Reshaping a nanobody against bacterial ribosomal protein uS8

A binder at this site has to cover a hydrophobic patch while accommodating the charged side chains around it. The target is uS8, a protein of the bacterial small ribosomal subunit, and the mostly helical site presents isoleucine, leucine and alanine among lysines and acidic residues.

Target sequence: MTDPIADMLIRIKNAFQARHKTVVIPASKIKLAIVKILKDEGYIEDFIYHDEKPQGKIEIIFKYDEIKRAFFSRS

Starting nanobody (VHH): EVQLVESGGGLVQAGGSLRLFCAASGFSIADDVFAWLRQAPGKRREWVALIDDDGKTAYADSVKDRFTISRDNAKNTVSLQMNSLKPEDTAIYFCARIHGTSGVLWGQGTQVTVSS

The two are predicted to dock like this:
């Protein structure tokens, strides 16, 4: 699978299913936009953009509840 | 006033096609990322397609190769071409603008119903 968005979503799903507090992914404009949507829709608690070289990072922060569990179980 | 207005929804048979439009007013779309999301009855809103200011696109697996997002900065619109429609594509479709650190601006939605 060479789709970087599918890869990001799989990483987020795996981290959530493993009950991790956070997951860090490489940043891009589209990835950041999707993460903002995920926060706005309540699928994640928050995120932090880290401006790093050579590529920024997005740190995604989870808070576990029944709604977030249901979303990640289906994807 | 800054707003997004969706149009082009309707009733269509399975296997059919439909094109949605998202018209922006009160601002230029040139520097923004846009998304289409959808909400089926009794479900949470889910993302469908995204387009950035450079024209780079991303799609949810469920619609990949069937839906095409595009933008027309001159007309200040974003569109979603939906082909090979399935009953499970039935939903209210929302246009969303993502701009820098601002919150997400949502349209009011347009209904798409795909009959079997």
């Amino acid at each position: 699978m060479t789709d970087p968005i599918a890869d990001m979503l799989i990483r987020i799903k795996n981290a959530f299913q493993a009950r991790h507090k956070t997951v860090v992914i490489p940043a891009s404009k589209i990835k950041l936009a999707i993460v903002k949507i995920l926060k706005d829709e309540g699928y994640i608690e928050d995120f932090i953009y880290h401006d790093e070289k050579p590529q920024g990072k997005i740190e995604i922060i989870f808070k576990y509840d029944e709604i977030k569990r249901a979303f990640f179980s289906r994807s | 006033e800054v707003q997004l207005v969706e149009s082009g929804g309707g009733l269509v048979q399975a296997g059919g096609s439909l094109r949605l439009f998202c018209a922006a007013s009160g601002f230029s779309i040139a520097d923004d990322v846009f998304a289409w999301l959808r909400q089926a009855p009794g479900k949470r809103r889910e993302w469908v397609a995204l387009i950035d200011d450079d024209g780079k696109t991303a799609y949810a697996d469920s619609v990949k190769d069937r839906f095409t997002i595009s933008r027309d900065n001159a007309k200040n619109t974003v569109s979603l071409q939906m082909n090979s429609l399935k009953p499970e594509d039935t939903a209210i479709y929302f246009c969303a603008r993502i701009h820098g650190t601002s919150g997400v601006l949502w349209g009011q939605g347009t209904q798409v119903t795909v009959s079997s």

None of these binders has been made or assayed, and every structure and outcome is computed. Numbering runs sequentially along each chain, without an antibody scheme.

In the starting model, the binder's framework residues Leu37 and Trp47, CDR2 residue Leu50 and CDR3 residue Ile98 cover much of the hydrophobic patch. Binder Arg45 pairs with target Glu41, binder Asp53 and Asp54 with target Lys29, and binder Lys64 with target Asp3. Each variant is built on and compared with the reference, the best design so far, which is initially the starting nanobody.

1. I need a binder predicted to be at least as good as the reference. Does K56N clear that bar? Yes, it is predicted to roughly match it. Binder Lys56 in CDR2 only grazes target Ile30, and the shorter, neutral asparagine does the same, so the positive charge seems to contribute little. A tie leaves the reference unchanged.

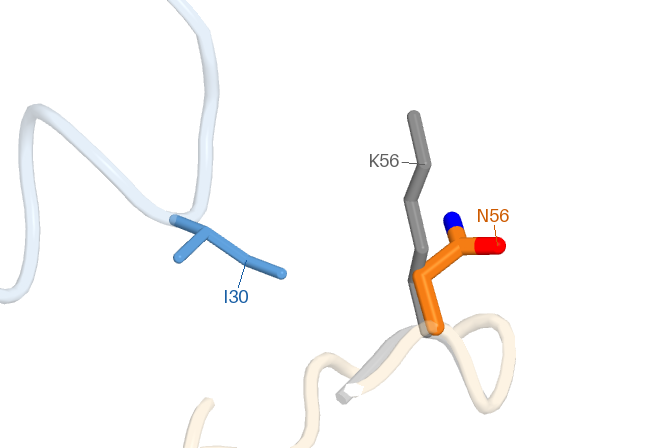
K56N is shown beside target Ile30, with the old side chain gray, the new one orange and the target blue. Only one of the repeated predictions is pictured each time, with dashes for its possible hydrogen bonds; the discussion ignores those that don't recur across predictions.

2. Does K56N+T101N weaken or strengthen predicted binding? Neither; it holds about steady. Binder position 56 still skims target Ile30, while position 101 in CDR3 skims target Lys36 as either threonine or asparagine. Both are polar exchanges at the fringe of the interface, and neither is kept.

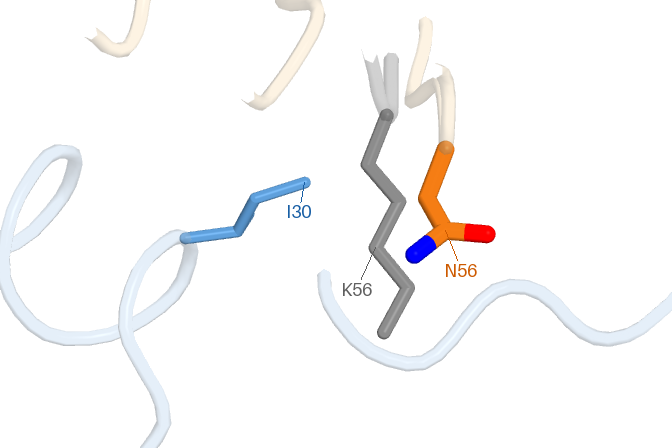
K56N is shown with target Ile30.

3. Does K56N+S102D make this a weaker binder in the model? No, predicted binding is essentially unchanged, and the reference stays. Binder Ser102 in CDR3 has no consistent partner, whereas Asp102 makes a backbone hydrogen bond with target Lys36. Binder Arg44 also gains a bond to the backbone of target Gly42. Possibly offsetting this, binder Trp47 loses target Ile5, and binder Trp106 loses its hydrogen bond to target Asp40. Binder Asn56 remains marginal.

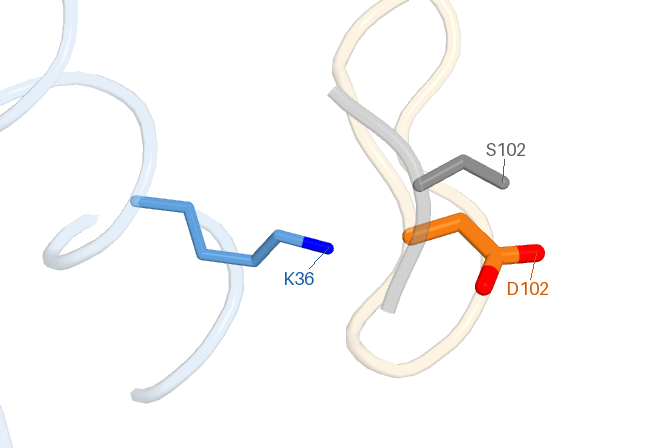
S102D is shown with target Lys36.

4. Is D53V+T101I expected to be at least as good as the reference? No, it falls short in the prediction and is dropped. Binder Asp53 in CDR2 lies against target Lys29 and forms a salt bridge that valine cannot make. T101I puts a hydrophobic group where the binder brushes target Lys36. The variant has no reliable modelled position, so the missing charge pair is only a plausible cause, and either replacement could be responsible.

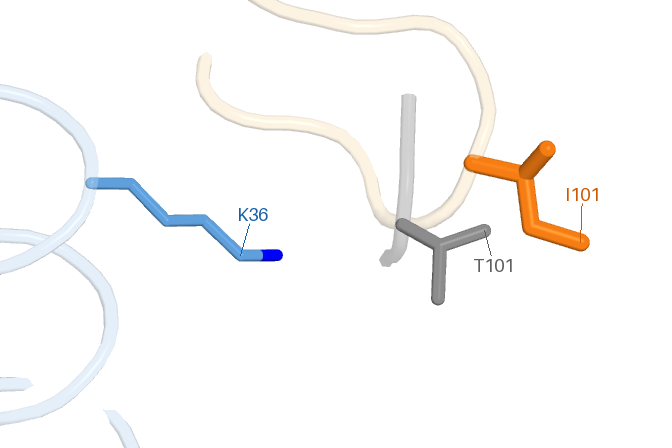
T101I is shown near target Lys36, with the variant laid onto the earlier design's pose.

5. Does S102D alone weaken or strengthen modelled binding? Neither; it stays about level, and the replacement is not retained. Binder Asp102 again gains the backbone hydrogen bond with target Lys36, and binder Val104 takes over from Ile98 in resting against that lysine. The binder's Trp47 and Trp106 again lose their respective links to target Ile5 and Asp40. Contacts appear to be traded without a net benefit.

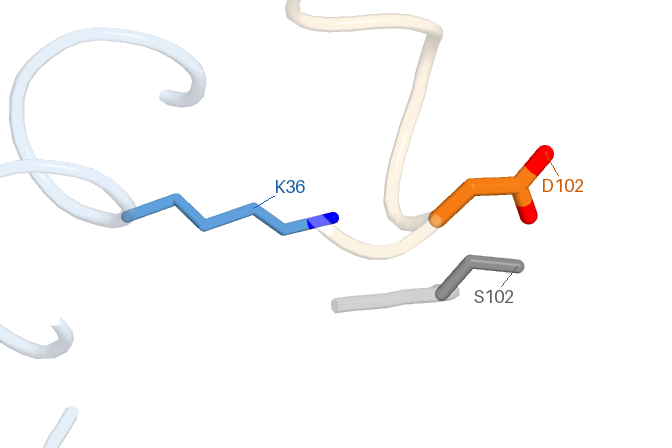
S102D appears beside target Lys36.

6. Does G100K make the nanobody a weaker binder in the prediction? Yes, it is computed to be weaker and is set aside. Binder Gly100 in CDR3 makes a backbone hydrogen bond with target Lys36, and the lysine variant cannot be placed with confidence. Glycine permits tight approaches and unusual backbone angles, so a long side chain may disturb the loop, besides bringing a positive charge near the target's lysine.

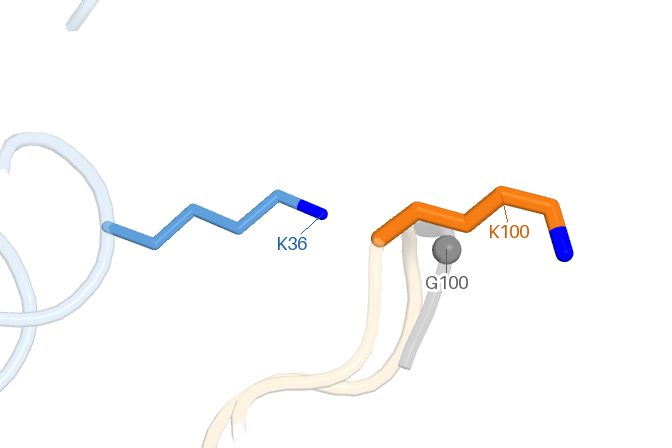
G100K is shown near target Lys36, overlaid on the earlier design's pose.

7. Does L50I+D53N meet the bar set by the reference? Yes, it is predicted to match it, without displacing it. In CDR2, binder Leu50 contacts target Ile34, while Ile50 also reaches target Ile30 and Ala33. Binder Asn53 holds target Lys29 by a hydrogen bond in place of the salt bridge, and binder Trp106 loses its bond to target Asp40. Broader packing may compensate for the lost charge pair, or both replacements may simply be mild.

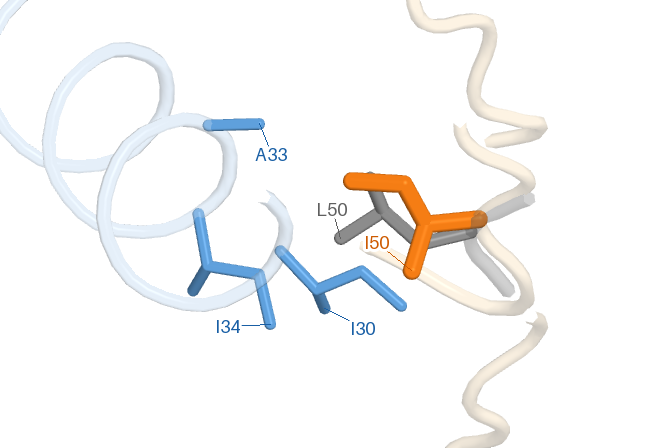
L50I is shown with target Ile30, Ala33 and Ile34.

8. Does A58W weaken or strengthen computed binding? It weakens it, so the alanine stays. Binder Ala58 in CDR2 tucks its methyl group against target Ile5 and Ile30. With tryptophan, no dependable arrangement of the complex emerges. The likely difficulty is size: these hydrophobic neighbours already sit close enough to touch an alanine, leaving little room for an indole ring.

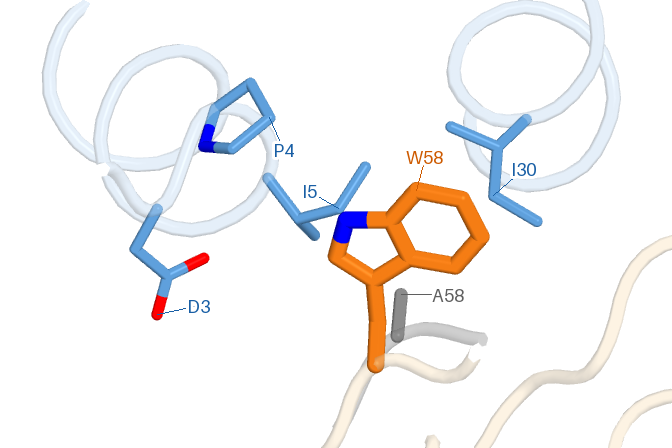
A58W is shown with target Asp3, Pro4, Ile5 and Ile30.

9. Is D53S+V104P expected to make a weaker binder? Yes, predicted binding drops, and the pair is discarded. Serine removes the binder's charge opposite target Lys29. Proline replaces binder Val104, which just reaches target Asp40, and could distort CDR3 by restricting its backbone and removing an amide hydrogen. The variant's placement is uncertain, and the two effects cannot be separated.

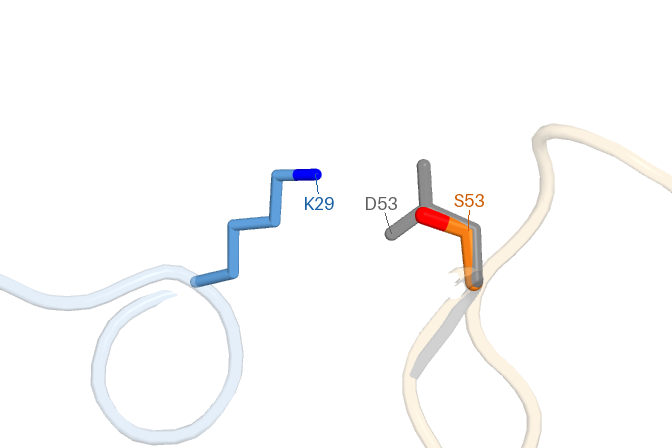
D53S is shown near target Lys29, overlaid on the earlier design's pose.

10. Does A35W+T101E at least equal the reference? No, it is predicted to fall short and is not kept. Binder Ala35 in CDR1 lightly touches target Ile37, as binder Thr101 does target Lys36. Glutamate might seem a natural partner for that lysine, but the model offers no trustworthy complex to support the idea. Crowding by tryptophan is a reasonable suspicion, although neither replacement is examined alone.

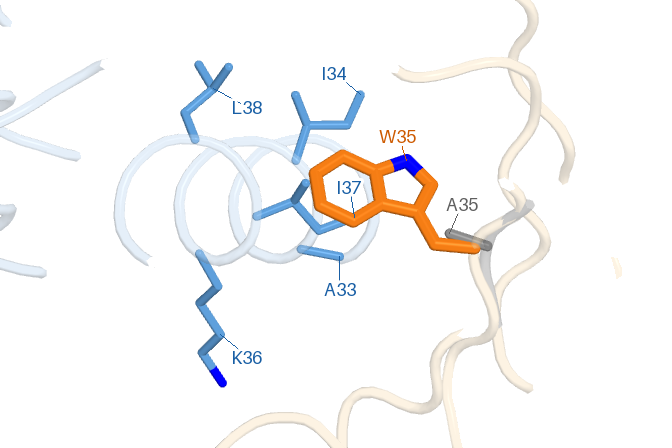
A35W is shown with target Ala33, Ile34, Lys36, Ile37 and Leu38, overlaid on the earlier design's pose.

11. Does K56E+I98V weaken or strengthen predicted binding? Neither; it is about the same, and the reference stands. Binder Val98 is one carbon smaller than isoleucine yet still meets target Ala33, Lys36 and Ile37. Binder position 56 remains peripheral with its charge reversed. Target Glu41 loses a backbone hydrogen bond from binder Arg44 and packing from binder Arg45, at no evident net cost.

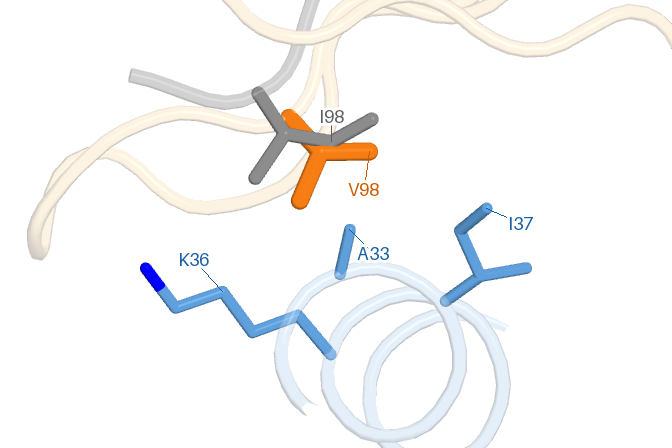
I98V is shown with target Ala33, Lys36 and Ile37.

12. Does D52E+D53E make this a weaker binder in the model? Yes, it is predicted to be weaker, and both aspartates stay. Binder Asp52 rests on target Ile30, and binder Asp53 pairs with target Lys29. Glutamates preserve the charges but add a methylene each, and the variant finds no convincing fit. This suggests that side-chain length matters at one or both of these CDR2 positions.

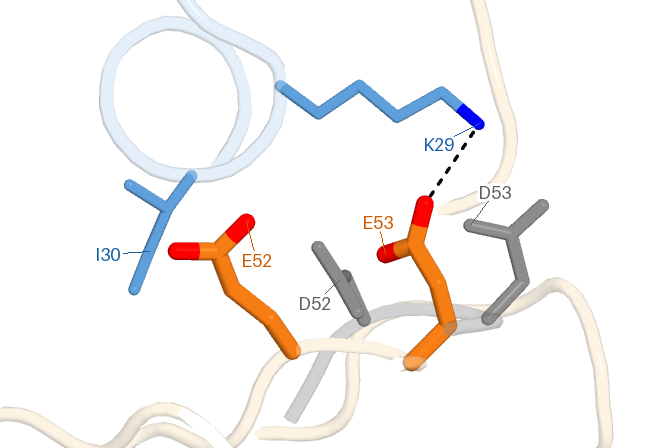
D52E+D53E is shown with target Lys29 and Ile30.

13. Does H99R+T101N+G103P clear the reference's bar? Yes, it is predicted to surpass it, and it becomes the new reference. Binder positions 99 and 101 only skim target Lys36 before and after, and Pro103 now does too, where glycine had no steady contact. Packing against that lysine shifts from binder Ile98 to Val104, and binder Trp106 loses its bond to target Asp40. These contacts hardly explain the gain. Proline may stiffen CDR3 in a useful shape, but no replacement can be credited alone.

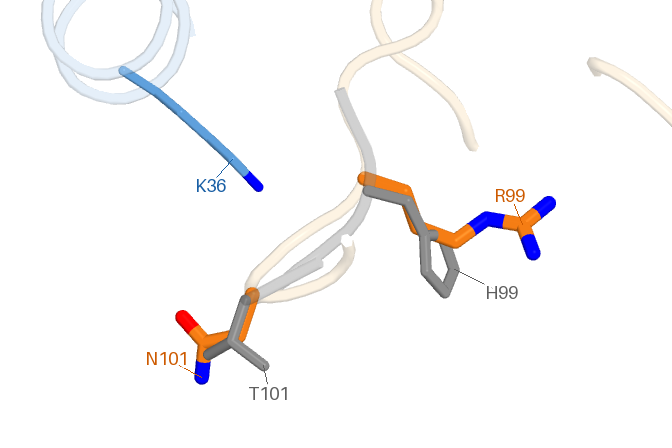
H99R+T101N is shown with target Lys36.

14. Does K56N weaken or strengthen predicted binding on this new reference? Neither; it remains steady, and the lysine is retained. Both side chains at binder position 56 make only glancing contact with target Ile30, so the altered CDR3 does not appear to make this position any more demanding.

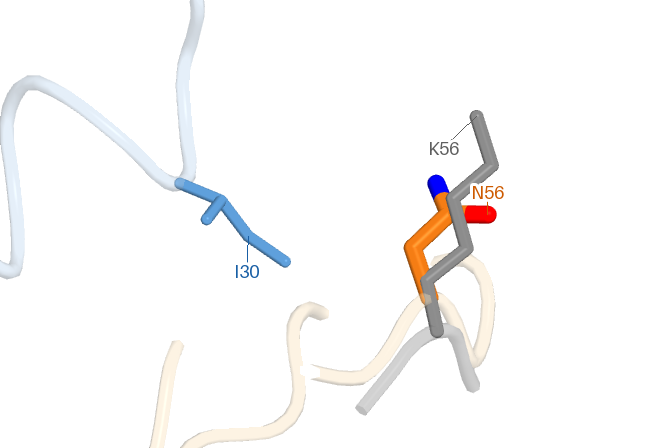
K56N appears next to target Ile30.

15. Is F34L expected to make a weaker binder? No, it is predicted to make a stronger one, and it joins the reference. Binder position 34 in CDR1 has no stable target contact as phenylalanine or leucine. Elsewhere, binder Trp47 gains contact with target Ile37 as binder Ile98 loses it, and binder Ala58 picks up target Ile30. The effect seems indirect, perhaps because a smaller residue inside the nanobody lets its binding face settle differently.

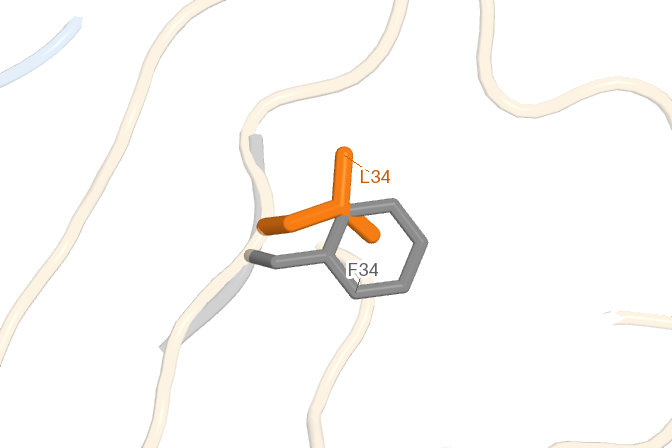
F34L is shown with no target residue close enough to be drawn.

16. Does V33W keep the design at least level with the reference? No, it falls far short in the prediction and is rejected. Binder Val33 in CDR1 sits against target Ala33, and the tryptophan variant cannot be positioned reliably. Facing an alanine puts the binder close to the target helix, so a bulky ring probably forces the surfaces apart.

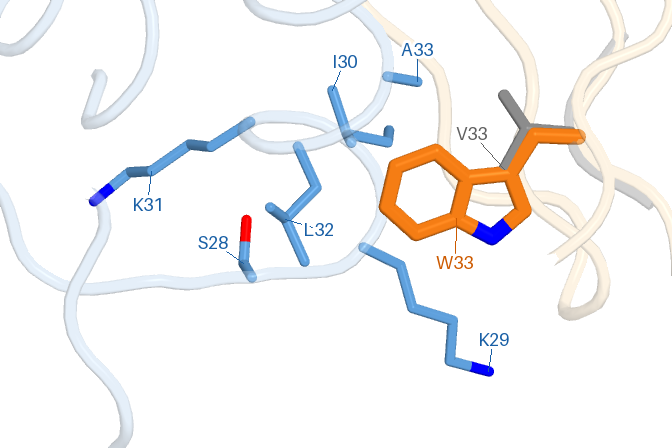
V33W is shown with target Ser28 through Ala33, overlaid on the earlier design's pose.

17. Does S102D+V104I weaken or strengthen modelled binding? It strengthens it, and both replacements enter the reference. Binder Ser102 already makes a backbone hydrogen bond with target Lys36 in this background, and aspartate preserves it. Binder Val104 contacts only that lysine, whereas Ile104 spans target Lys36, Ile37 and Asp40. Binder Trp47 loses target Ile5. Isoleucine's extra reach is an attractive explanation, since S102D was neutral earlier, but that was in a different loop and V104I is not isolated.

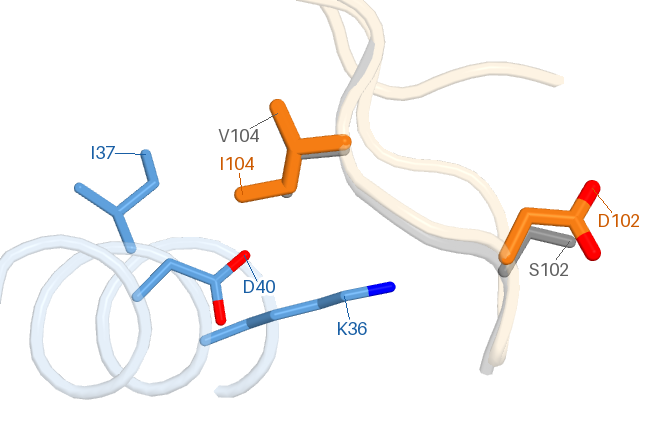
S102D+V104I is shown with target Lys36, Ile37 and Asp40.

18. Does D102S+P103G+I104V make this a weaker binder in the model? Yes, it is predicted to be far weaker, and the reference is kept. With these starting residues restored, binder Ser102 loses the hydrogen bond with target Lys36, binder Gly103 has no steady partner, and binder Val104 merely grazes target Asp40. Binder Lys43 also approaches the like-charged target Arg74. New contacts from binder Arg44 to target Ile67 and binder Arg99 to target Lys36 do not compensate. The three CDR3 residues appear to matter as a group.

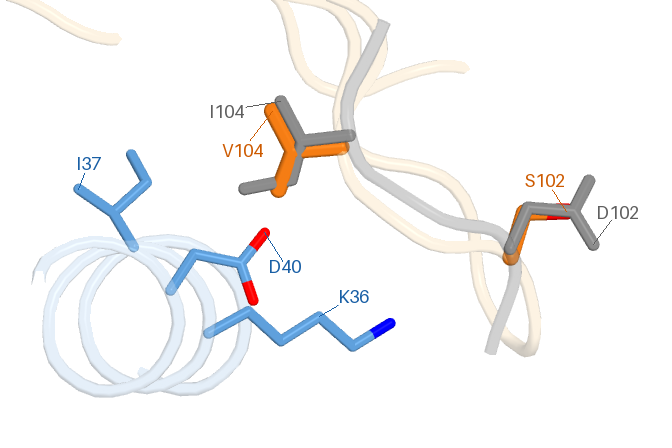
D102S+I104V is shown with target Lys36, Ile37 and Asp40.

The best design overall is variant 17, carrying F34L+H99R+T101N+S102D+G103P+V104I. It is predicted to bind far better than the starting nanobody, with moderate confidence in the modelled interface.

Final sequence: EVQLVESGGGLVQAGGSLRLFCAASGFSIADDVLAWLRQAPGKRREWVALIDDDGKTAYADSVKDRFTISRDNAKNTVSLQMNSLKPEDTAIYFCARIRGNDPILWGQGTQVTVSS

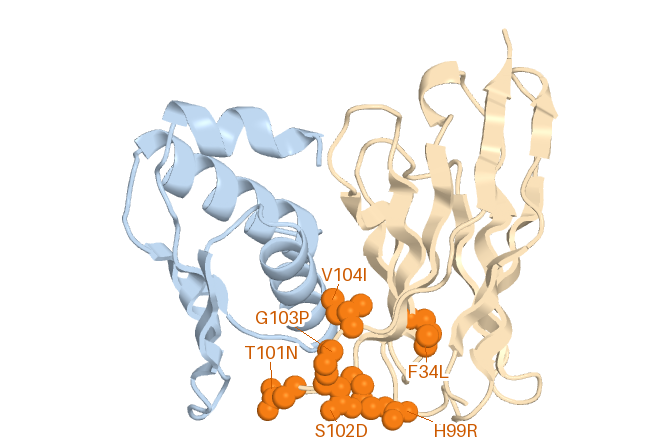
The whole final complex is shown with the target pale blue, the binder pale orange and the side chains that differ from the start as orange spheres.

For this target, the predictions favor a closely fitted hydrophobic centre. Binder Val33, Leu37, Trp47, Leu50, Ala58 and Ile98 together cover target Ile5, Leu9, Ala33, Ile34 and Ile37. Binder positions 33 and 58 appear to need compact side chains, while 50 and 98 tolerate similar aliphatic ones. Leucine is favored over phenylalanine at binder position 34, away from direct contact.

Around that centre, the modelled interface pairs binder Arg45 with target Glu41, binder Lys64 with target Asp3, and binder Asp53 with target Lys29. Asparagine is tolerated at binder position 53 alongside L50I, and position 56 seems indifferent among the polar residues tried. In CDR3, the predictions favor Gly100 and the Asp102, Pro103 and Ile104 stretch, which together supply backbone hydrogen bonds with target Lys36 and packing along its helix.

The predictions argue against tryptophan at binder positions 33 and 58, and possibly 35, against lysine at 100, and against lengthening both Asp52 and Asp53. Valine or serine at 53 and proline at 104 also deserve caution, although each appears only alongside another replacement.